Substitutions in a minibinder against a WG repeat-containing protein

The target was a WG repeat-containing protein from Bacteroidales.

Target sequence: MTMQRYILALIALLAFGFAHGQQSKSRRKAKGPYPRDWVLVEKSGLYGFISNNGKEIIKPQYSKIYPFDDFQRGWAMVEKNGFIGFITTEGKEIIKPEYTKIYPFGELNRGWALVEISGKFGFISIEGKEVVKPEYDKIHPFGEQIKNLAMVEKDGLFGFISIDGKEVLKPQYQKVHPFGEFQKDWALVEKNGLLGFINGEGREIVKPQYSKINQFDEYQKGWALVQRDNYFGFINSEGKEIVKTQYTQIKPFDQVQRGWALVERDGLWGFISNDGKEVVKPKYERISLSDSSAFQKGKP

Starting binder: MSREERRAALEARVMMRTFNRVMRNLELRIQARQVVRGKSADAPIDEDPEEVFQRFLRLAREFAPEAQEEFEELLEEMERE

Predicted structure:
Amino acid sequence: MTMQRYILALIALLAFGFAHGQQSKSRRKAKGPYPRDWVLVEKSGLYGFISNNGKEIIKPQYSKIYPFDDFQRGWAMVEKNGFIGFITTEGKEIIKPEYTKIYPFGELNRGWALVEISGKFGFISIEGKEVVKPEYDKIHPFGEQIKNLAMVEKDGLFGFISIDGKEVLKPQYQKVHPFGEFQKDWALVEKNGLLGFINGEGREIVKPQYSKINQFDEYQKGWALVQRDNYFGFINSEGKEIVKTQYTQIKPFDQVQRGWALVERDGLWGFISNDGKEVVKPKYERISLSDSSAFQKGKP
Amino acid sequence: MSREERRAALEARVMMRTFNRVMRNLELRIQARQVVRGKSADAPIDEDPEEVFQRFLRLAREFAPEAQEEFEELLEEMERE
Repeated sequence: MTMQRYILALIALLAFGFAHGQQSKSRRKAKGPYPRDWVLVEKSGLYGFISNNGKEIIKPQYSKIYPFDDFQRGWAMVEKNGFIGFITTEGKEIIKPEYTKIYPFGELNRGWALVEISGKFGFISIEGKEVVKPEYDKIHPFGEQIKNLAMVEKDGLFGFISIDGKEVLKPQYQKVHPFGEFQKDWALVEKNGLLGFINGEGREIVKPQYSKINQFDEYQKGWALVQRDNYFGFINSEGKEIVKTQYTQIKPFDQVQRGWALVERDGLWGFISNDGKEVVKPKYERISLSDSSAFQKGKP
Repeated sequence: MSREERRAALEARVMMRTFNRVMRNLELRIQARQVVRGKSADAPIDEDPEEVFQRFLRLAREFAPEAQEEFEELLEEMERE
């Protein structure tokens, strides 16, 4: 709320040490914007450093060099061709000047810093390695959708990266539904108007291919009714299509015979078993029920 | 200028520099969180003010040893002259 609270807290934190002359055990180097034995030099509007004995440490190449230790201990921000990078106190270019913005390490992922090139995001490690290339329009927080993955967006499409920086599912889905709505650690995905599933390990368990997927366990435990256009079939709890989408109607199991479900194809009735086999080919116009009801050709 | 006045000026200089470093770092961290939530980096802060203050305190502690080293070096330099 007020800047005064922040200033007073910093004063309290530092004033004891200033007043009592506590010494750092490991320091002997002067603190300034640059190492004490470095001399800032310029050639043709570009900056670099020589040592105080004349040896070139960094040839003139940067349009701007900032003070050391403002961003990360031992690093100074540099600009080159309008891009941001970093040099070290050893004269090494630890981060090449290729980014339009670099955020602090450890804020979003413990060992990484978010980086940006003209609105595209990625991550670098503390060693300067590009662990996620800056290609995404958006990187969601890790664990927001599912443990150990982060959702990414590119060109209006969704994908996922793993906690180690691997693109486990390229941006390809128009929509990713919440995990766990159908089965633990599965998410319904939409691609080109078709439905499928991904799991929490970043695998496509059911490729987008169905116009509709019902909840599991409606007909039989571990099965979900699936539809391609006007044809019905089933997938199991592993995502395998155990009954091909070929029937225009499928009725509940056990209505006529225990372990069988009535199916209609081409206006004719038959049966599938609870292991997914077509035990009676659809060829009958009428099948009688035990209570004087019947299923008739072409009737719902 | 007295020795005590020069020392106080050095204290104020290091305090202000350290404050600016901590505040800039805090701002960048807030911006990173906003960007991953789909907001502009310079969008209004909607985080809990108390949590932001606690983050400030943690950052200030990280910068405190460096600030102490800077102050001691400048003080030695002043007394040598």

Every statement about binding here is a prediction drawn from computed structures, and neither structures nor outcomes were measured.

1. The first round made four binder substitutions: Leu28→Ile in helix 1, and Phe63→Arg, Gln68→Leu and Glu72→Ser in helix 2. Leu28 had rested on target Pro104 and Gln68 had hydrogen-bonded to the backbone of target Gly17 and Phe18, while the other two only grazed the target. The set was predicted to be strongly deleterious, so the starting design remained the template. No reliable pose emerged. Leucine cannot make glutamine's side-chain hydrogen bonds, which may have contributed.

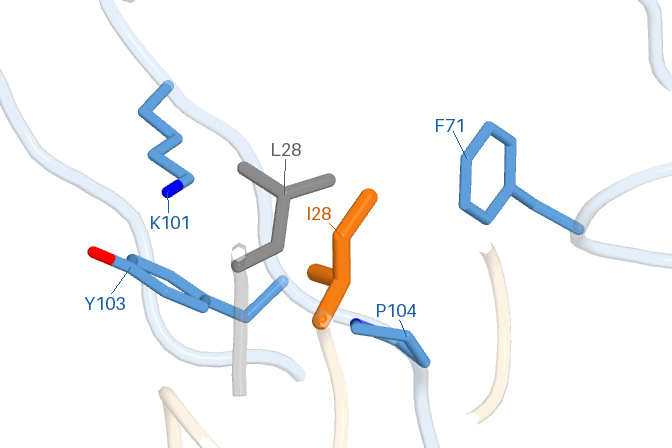
Leu28→Ile beside target Tyr103 and Pro104, with the old side chain gray, the new one orange and target residues blue. Only one of the repeated predictions is pictured each time, with dashes for its possible hydrogen bonds; the text goes by what most predictions agree on, which may be fewer bonds.

2. Arg55→Glu and Phe56→Arg changed helix 2 neighbors that had formed a salt bridge with target Glu107 and leaned on target Tyr6, respectively. They were predicted to destabilize the complex severely, and the binder could not be placed with confidence. Plausibly, an acid facing Glu107 turned attraction into repulsion, while arginine put a charge where two aromatic rings had met.

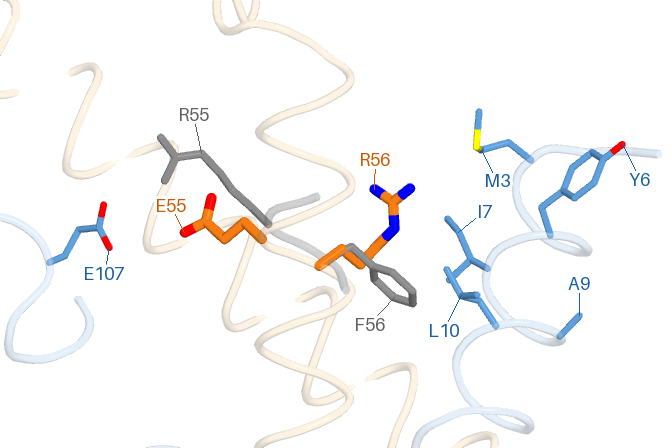
Phe56→Arg and Arg55→Glu, with target Tyr6, Leu10 and Glu107.

3. This round combined Val36→Ala in helix 1 with Glu66→His and Glu73→Gln in helix 2. Val36 had touched target Leu108 and Pro141, Glu66 had sat near target Asp69, and Glu73 had paired with target Arg36. The variant was expected to enhance affinity and became the template. Ala36 kept valine's partners, His66 still met Asp69, and Gln73 gave up the salt bridge and touched target Lys29. Relief of repulsion at Asp69 was a likely factor, though it was not tested alone.

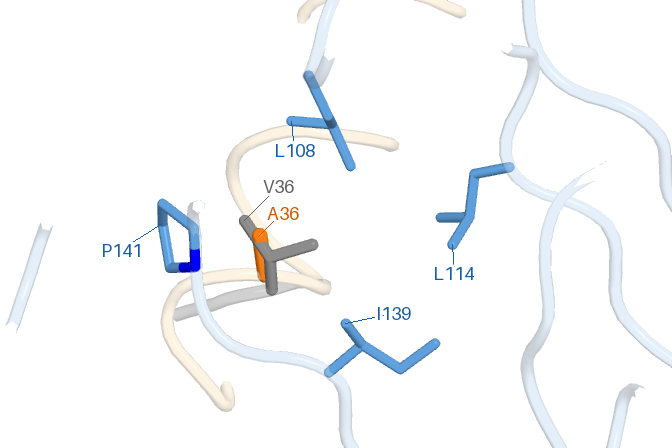
Val36→Ala among target Leu108, Leu114, Ile139 and Pro141.

4. Val14→Phe replaced a helix 1 contact with target Phe18, and Pro49→Met replaced a helix 2 residue that only brushed target Tyr6. The pair was predicted to be deleterious and was dropped. Neither new side chain found a steady partner. The binder shifted, separating its Arg7 and Glu11 from Phe18, perhaps because a ring was too bulky for valine's place.

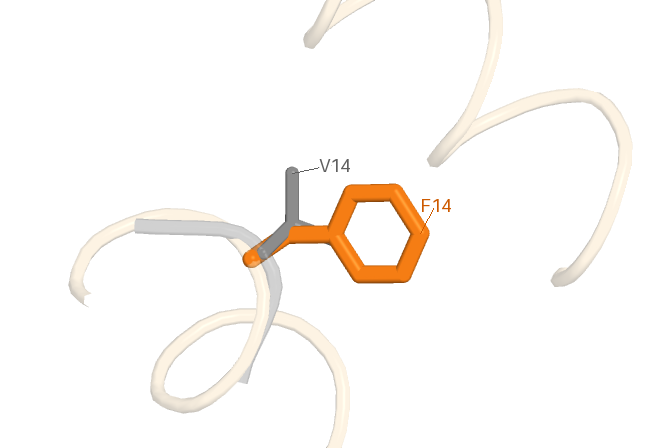
Val14→Phe, with the old binder laid onto the new pose and no target residue near enough to draw.

5. Next came Ala32→Ile in helix 1 and Phe71→Ile in helix 2. Ala32 had nestled against target Tyr103 and Leu108, and binder Phe71 against target Phe18. A large reduction in affinity was expected, and the template stood. With no trustworthy pose, the cause was uncertain: isoleucine may have crowded the alanine site, or replaced the aromatic contact poorly.

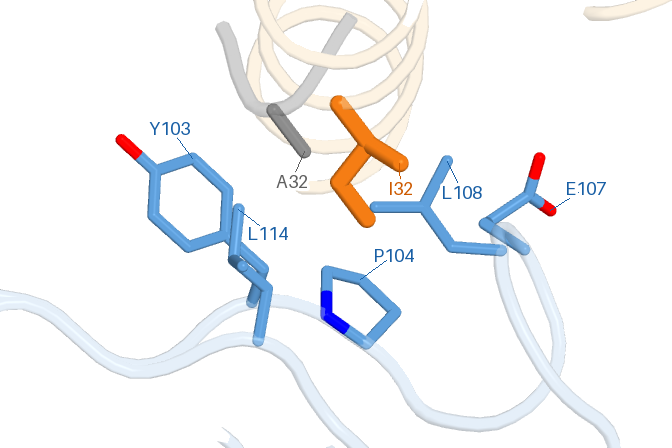
Ala32→Ile near target Tyr103, Pro104 and Leu108.

6. Arg7→His altered a helix 1 residue hydrogen-bonded to the backbone of target Phe18, and Ala67→Leu enlarged a helix 2 contact with target Leu14. Predicted to destabilize the complex, both were discarded. Leu67 still reached Leu14, but His7 made no lasting contact, and binder Val14 and Met15 came away from Phe18. Histidine was probably too short to keep the bond, and leucine may have wedged the helices apart.

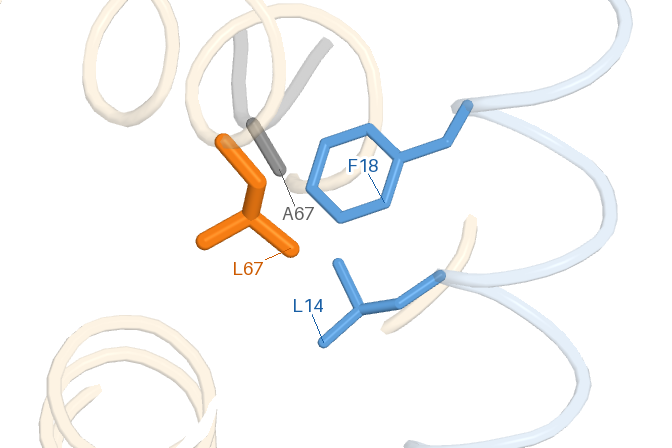
Ala67→Leu with target Leu14 and Phe18.

7. Ala41→His, in the loop between the binder's helices, came with Gln54→Glu in helix 2. Ala41 had scarcely reached target Lys101 and Tyr103, and Gln54 had no regular partner. The pair was predicted to be beneficial and entered the template. His41 hydrogen-bonded to target Tyr103 and Glu116, while Glu54 stayed off the interface. Nearby packing rearranged, with binder Arg33 replacing Ala32 and Ala36 against target Leu108. Histidine's longer, polar side chain seemed the likelier contributor, although the two substitutions were never separated.

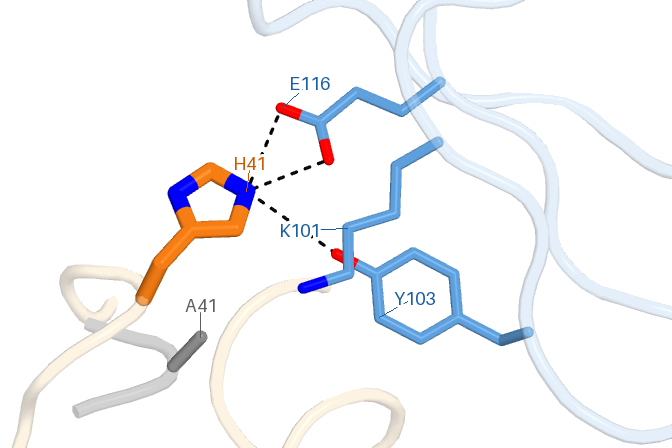
Ala41→His beside target Lys101, Tyr103 and Glu116.

8. Helix 1 received Arg17→Ser, Phe19→Glu, Asn25→Tyr and Arg37→Val. Arg17 had no steady contact, Phe19 had lain against target Tyr6, Ile7 and Leu10, Asn25 had touched target Pro104, and Arg37 had formed a salt bridge with target Glu144. Together they were expected to reduce affinity sharply and were not kept. No dependable pose was found. Placing a carboxylate on a hydrophobic face and removing a salt bridge were both plausible costs.

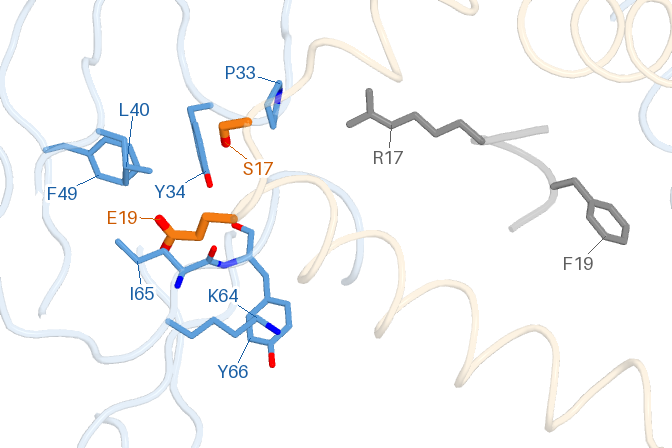
Phe19→Glu and Arg17→Ser, with the variant laid onto the earlier design's pose and target residues including Tyr34, Phe49 and Tyr66.

9. Arg6→Lys and Arg13→Glu in helix 1 joined Glu72→Arg and Arg80→Ala in helix 2. Of the old residues, only Glu72 had even skimmed the target, at Gly21. The combination was predicted to stabilize the complex, and all four were carried forward. Arg72 merely grazed target Gln22 and the rest stayed unengaged, so direct contacts did not explain the gain. Elsewhere, binder Gln68 met target Gly17 and binder Glu77 met target Lys31, while binder Glu69 lost its salt bridge to target Arg73.

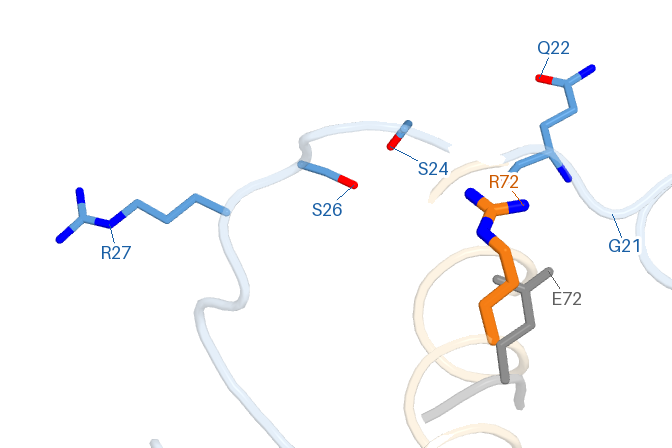
Glu72→Arg near target Gly21, Gln22 and Arg27.

10. Glu11→Leu changed a helix 1 contact with target Phe18, and His66→Glu restored the original acid where histidine had lightly touched target Arg73. This round was predicted to be deleterious, leaving the template unchanged. Leu11 stayed on Phe18, but binder Val14 lost it. Glu66 again lay near target Asp69, consistent with the repulsion suspected in round 3, though Leu11 may have shared the blame.

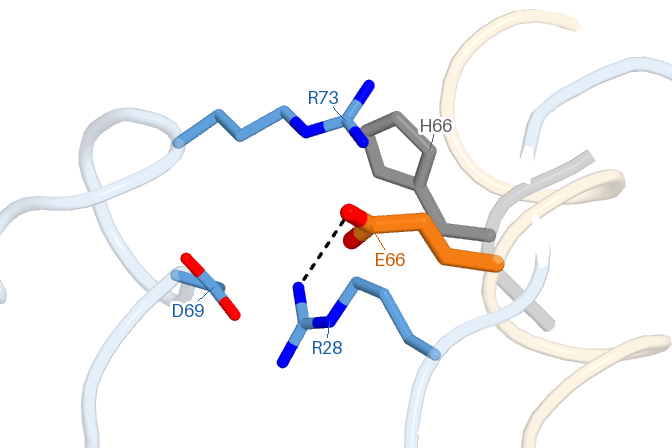
His66→Glu with target Arg28, Asp69 and Arg73.

11. Met15→Val, Met23→Ala and Arg29→Met in helix 1 accompanied Ala60→Phe in helix 2. Met15 had covered target Ile11, Leu14 and Phe18, Met23 had touched target Tyr6, and Ala60 had made only marginal contact. Arg29 had held target Glu107 by a salt bridge and the target Phe105 backbone by a hydrogen bond. The variant was expected to reduce affinity and was set aside. In a shifted pose, Met29 kept its packing without either polar bond, and the other three had no steady contact. Shorter hydrophobic side chains and the missing guanidinium could both have mattered.

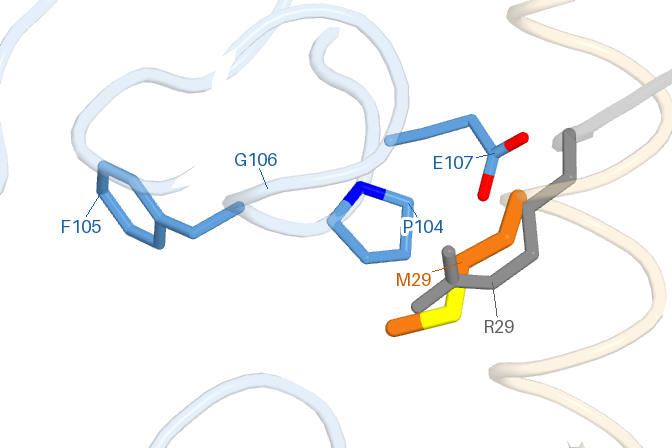
Arg29→Met alongside target Pro104, Phe105, Gly106 and Glu107.

12. Leu28→Val shortened the helix 1 residue on target Pro104, while Phe53→Met removed a helix 2 ring spanning target Arg5, Tyr6 and Ala9. The prediction was a strongly destabilized complex, so neither stayed. Val28 touched target Tyr103 as well as Pro104, Met53 lost Ala9, and binder Arg21 no longer packed against target Asp70. Losing the broad ring may have hurt, but these modest changes did not fully explain so large a drop.

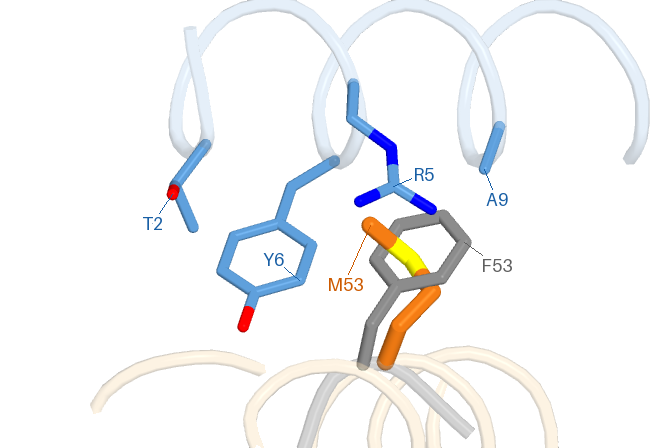
Phe53→Met beside target Arg5, Tyr6 and Ala9.

13. Leu28→Met varied the same Pro104 contact, together with Val52→Ile at a helix 2 site on the fringe of target Tyr6. The pair was predicted to be deleterious and was not adopted. Met28 additionally reached the target's Phe71, and Ile52 had no stable partner. The binder moved, pulling its Val14 and Thr18 off target Phe18, Leu10 and Leu14, which probably outweighed the local gain.

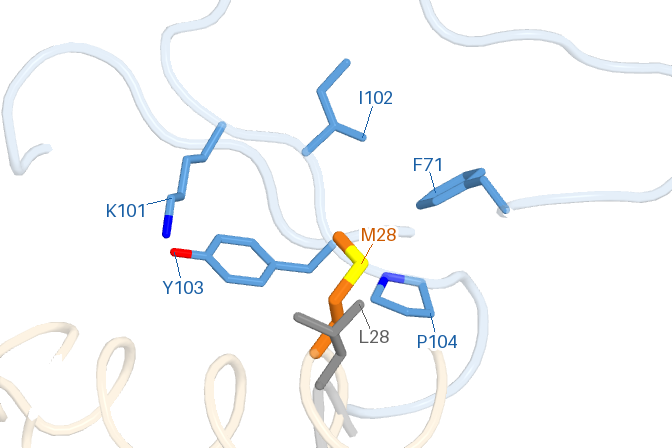
Leu28→Met with target Phe71, Tyr103 and Pro104.

14. Phe19→Trp enlarged the helix 1 ring set among target Met3, Tyr6, Ile7 and Leu10, and Ala67→Gly removed the helix 2 methyl group on target Leu14. Affinity was expected to be greatly reduced, and the template was retained. The variant had no convincing pose. Tryptophan may have overfilled its site, and glycine tends to weaken helices.

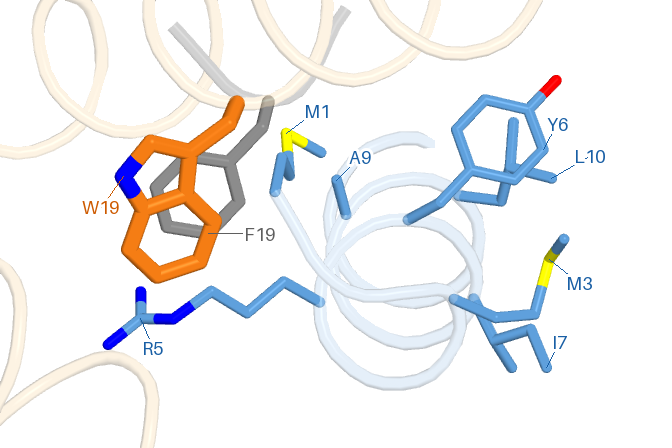
Phe19→Trp among target Met3, Tyr6, Ile7 and Leu10.

15. Arg21→Gln in helix 1 was combined with Phe71→Val and Gln73→Glu in helix 2. Arg21 had formed a salt bridge with target Asp70 and a hydrogen bond to the target Phe68 backbone. Binder Phe71 had rested on target Phe18, and Gln73 had been peripheral. These substitutions were predicted to destabilize the complex and were left out. Gln21 hydrogen-bonded to Asp70 and Val71 still touched Phe18, but binder Thr18 and Ala67 lost target Leu14. A neutral amide likely suited the acidic loop less well, and valine may have loosened the packing.

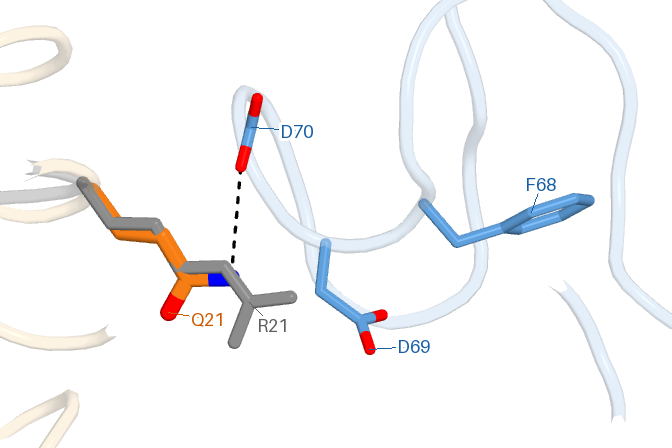
Arg21→Gln facing target Phe68, Asp69 and Asp70.

The best design was the template from round 9, carrying Arg6→Lys, Arg13→Glu, Val36→Ala, Ala41→His, Gln54→Glu, Glu66→His, Glu72→Arg, Glu73→Gln and Arg80→Ala. Its interface was modeled with confidence, and it was expected to bind far better than the start.

Final binder: MSREEKRAALEAEVMMRTFNRVMRNLELRIQARQVARGKSHDAPIDEDPEEVFERFLRLAREFAPHAQEEFRQLLEEMEAE

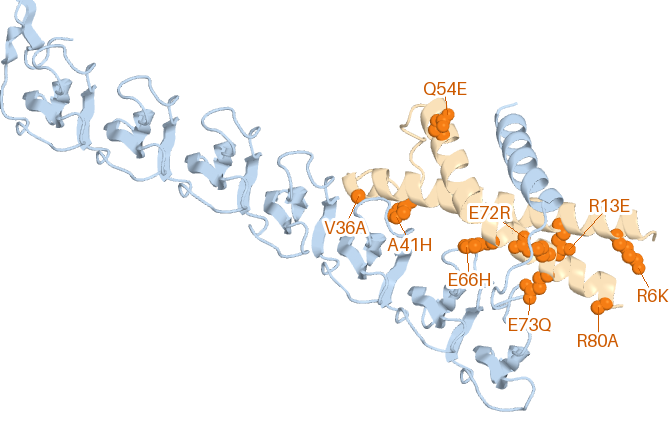
The final complex, with the target pale blue, the binder pale orange and side chains that differ from the start as orange spheres.

The predictions favored close hydrophobic packing along the target's N-terminal helix, from Met3 to Phe18. The binder supplied it with phenylalanines at 19, 53, 56 and 71, methionines at 15 and 23, and the smaller Val14, Thr18 and Ala67. Around target Tyr103 and Pro104, they favored keeping binder Leu28 and Ala32, with a hydrogen-bonding histidine at 41. The target's acids were matched by binder arginines: 21 for Asp70, 29, 33 and 55 for Glu107, and 37 for Glu144.

Designs fared worse in the predictions when they placed acids opposite target Asp69 or Glu107, put charges on the hydrophobic face, or resized side chains already packed against the target's helix. Since every round changed several residues, these preferences for individual positions remained inferences.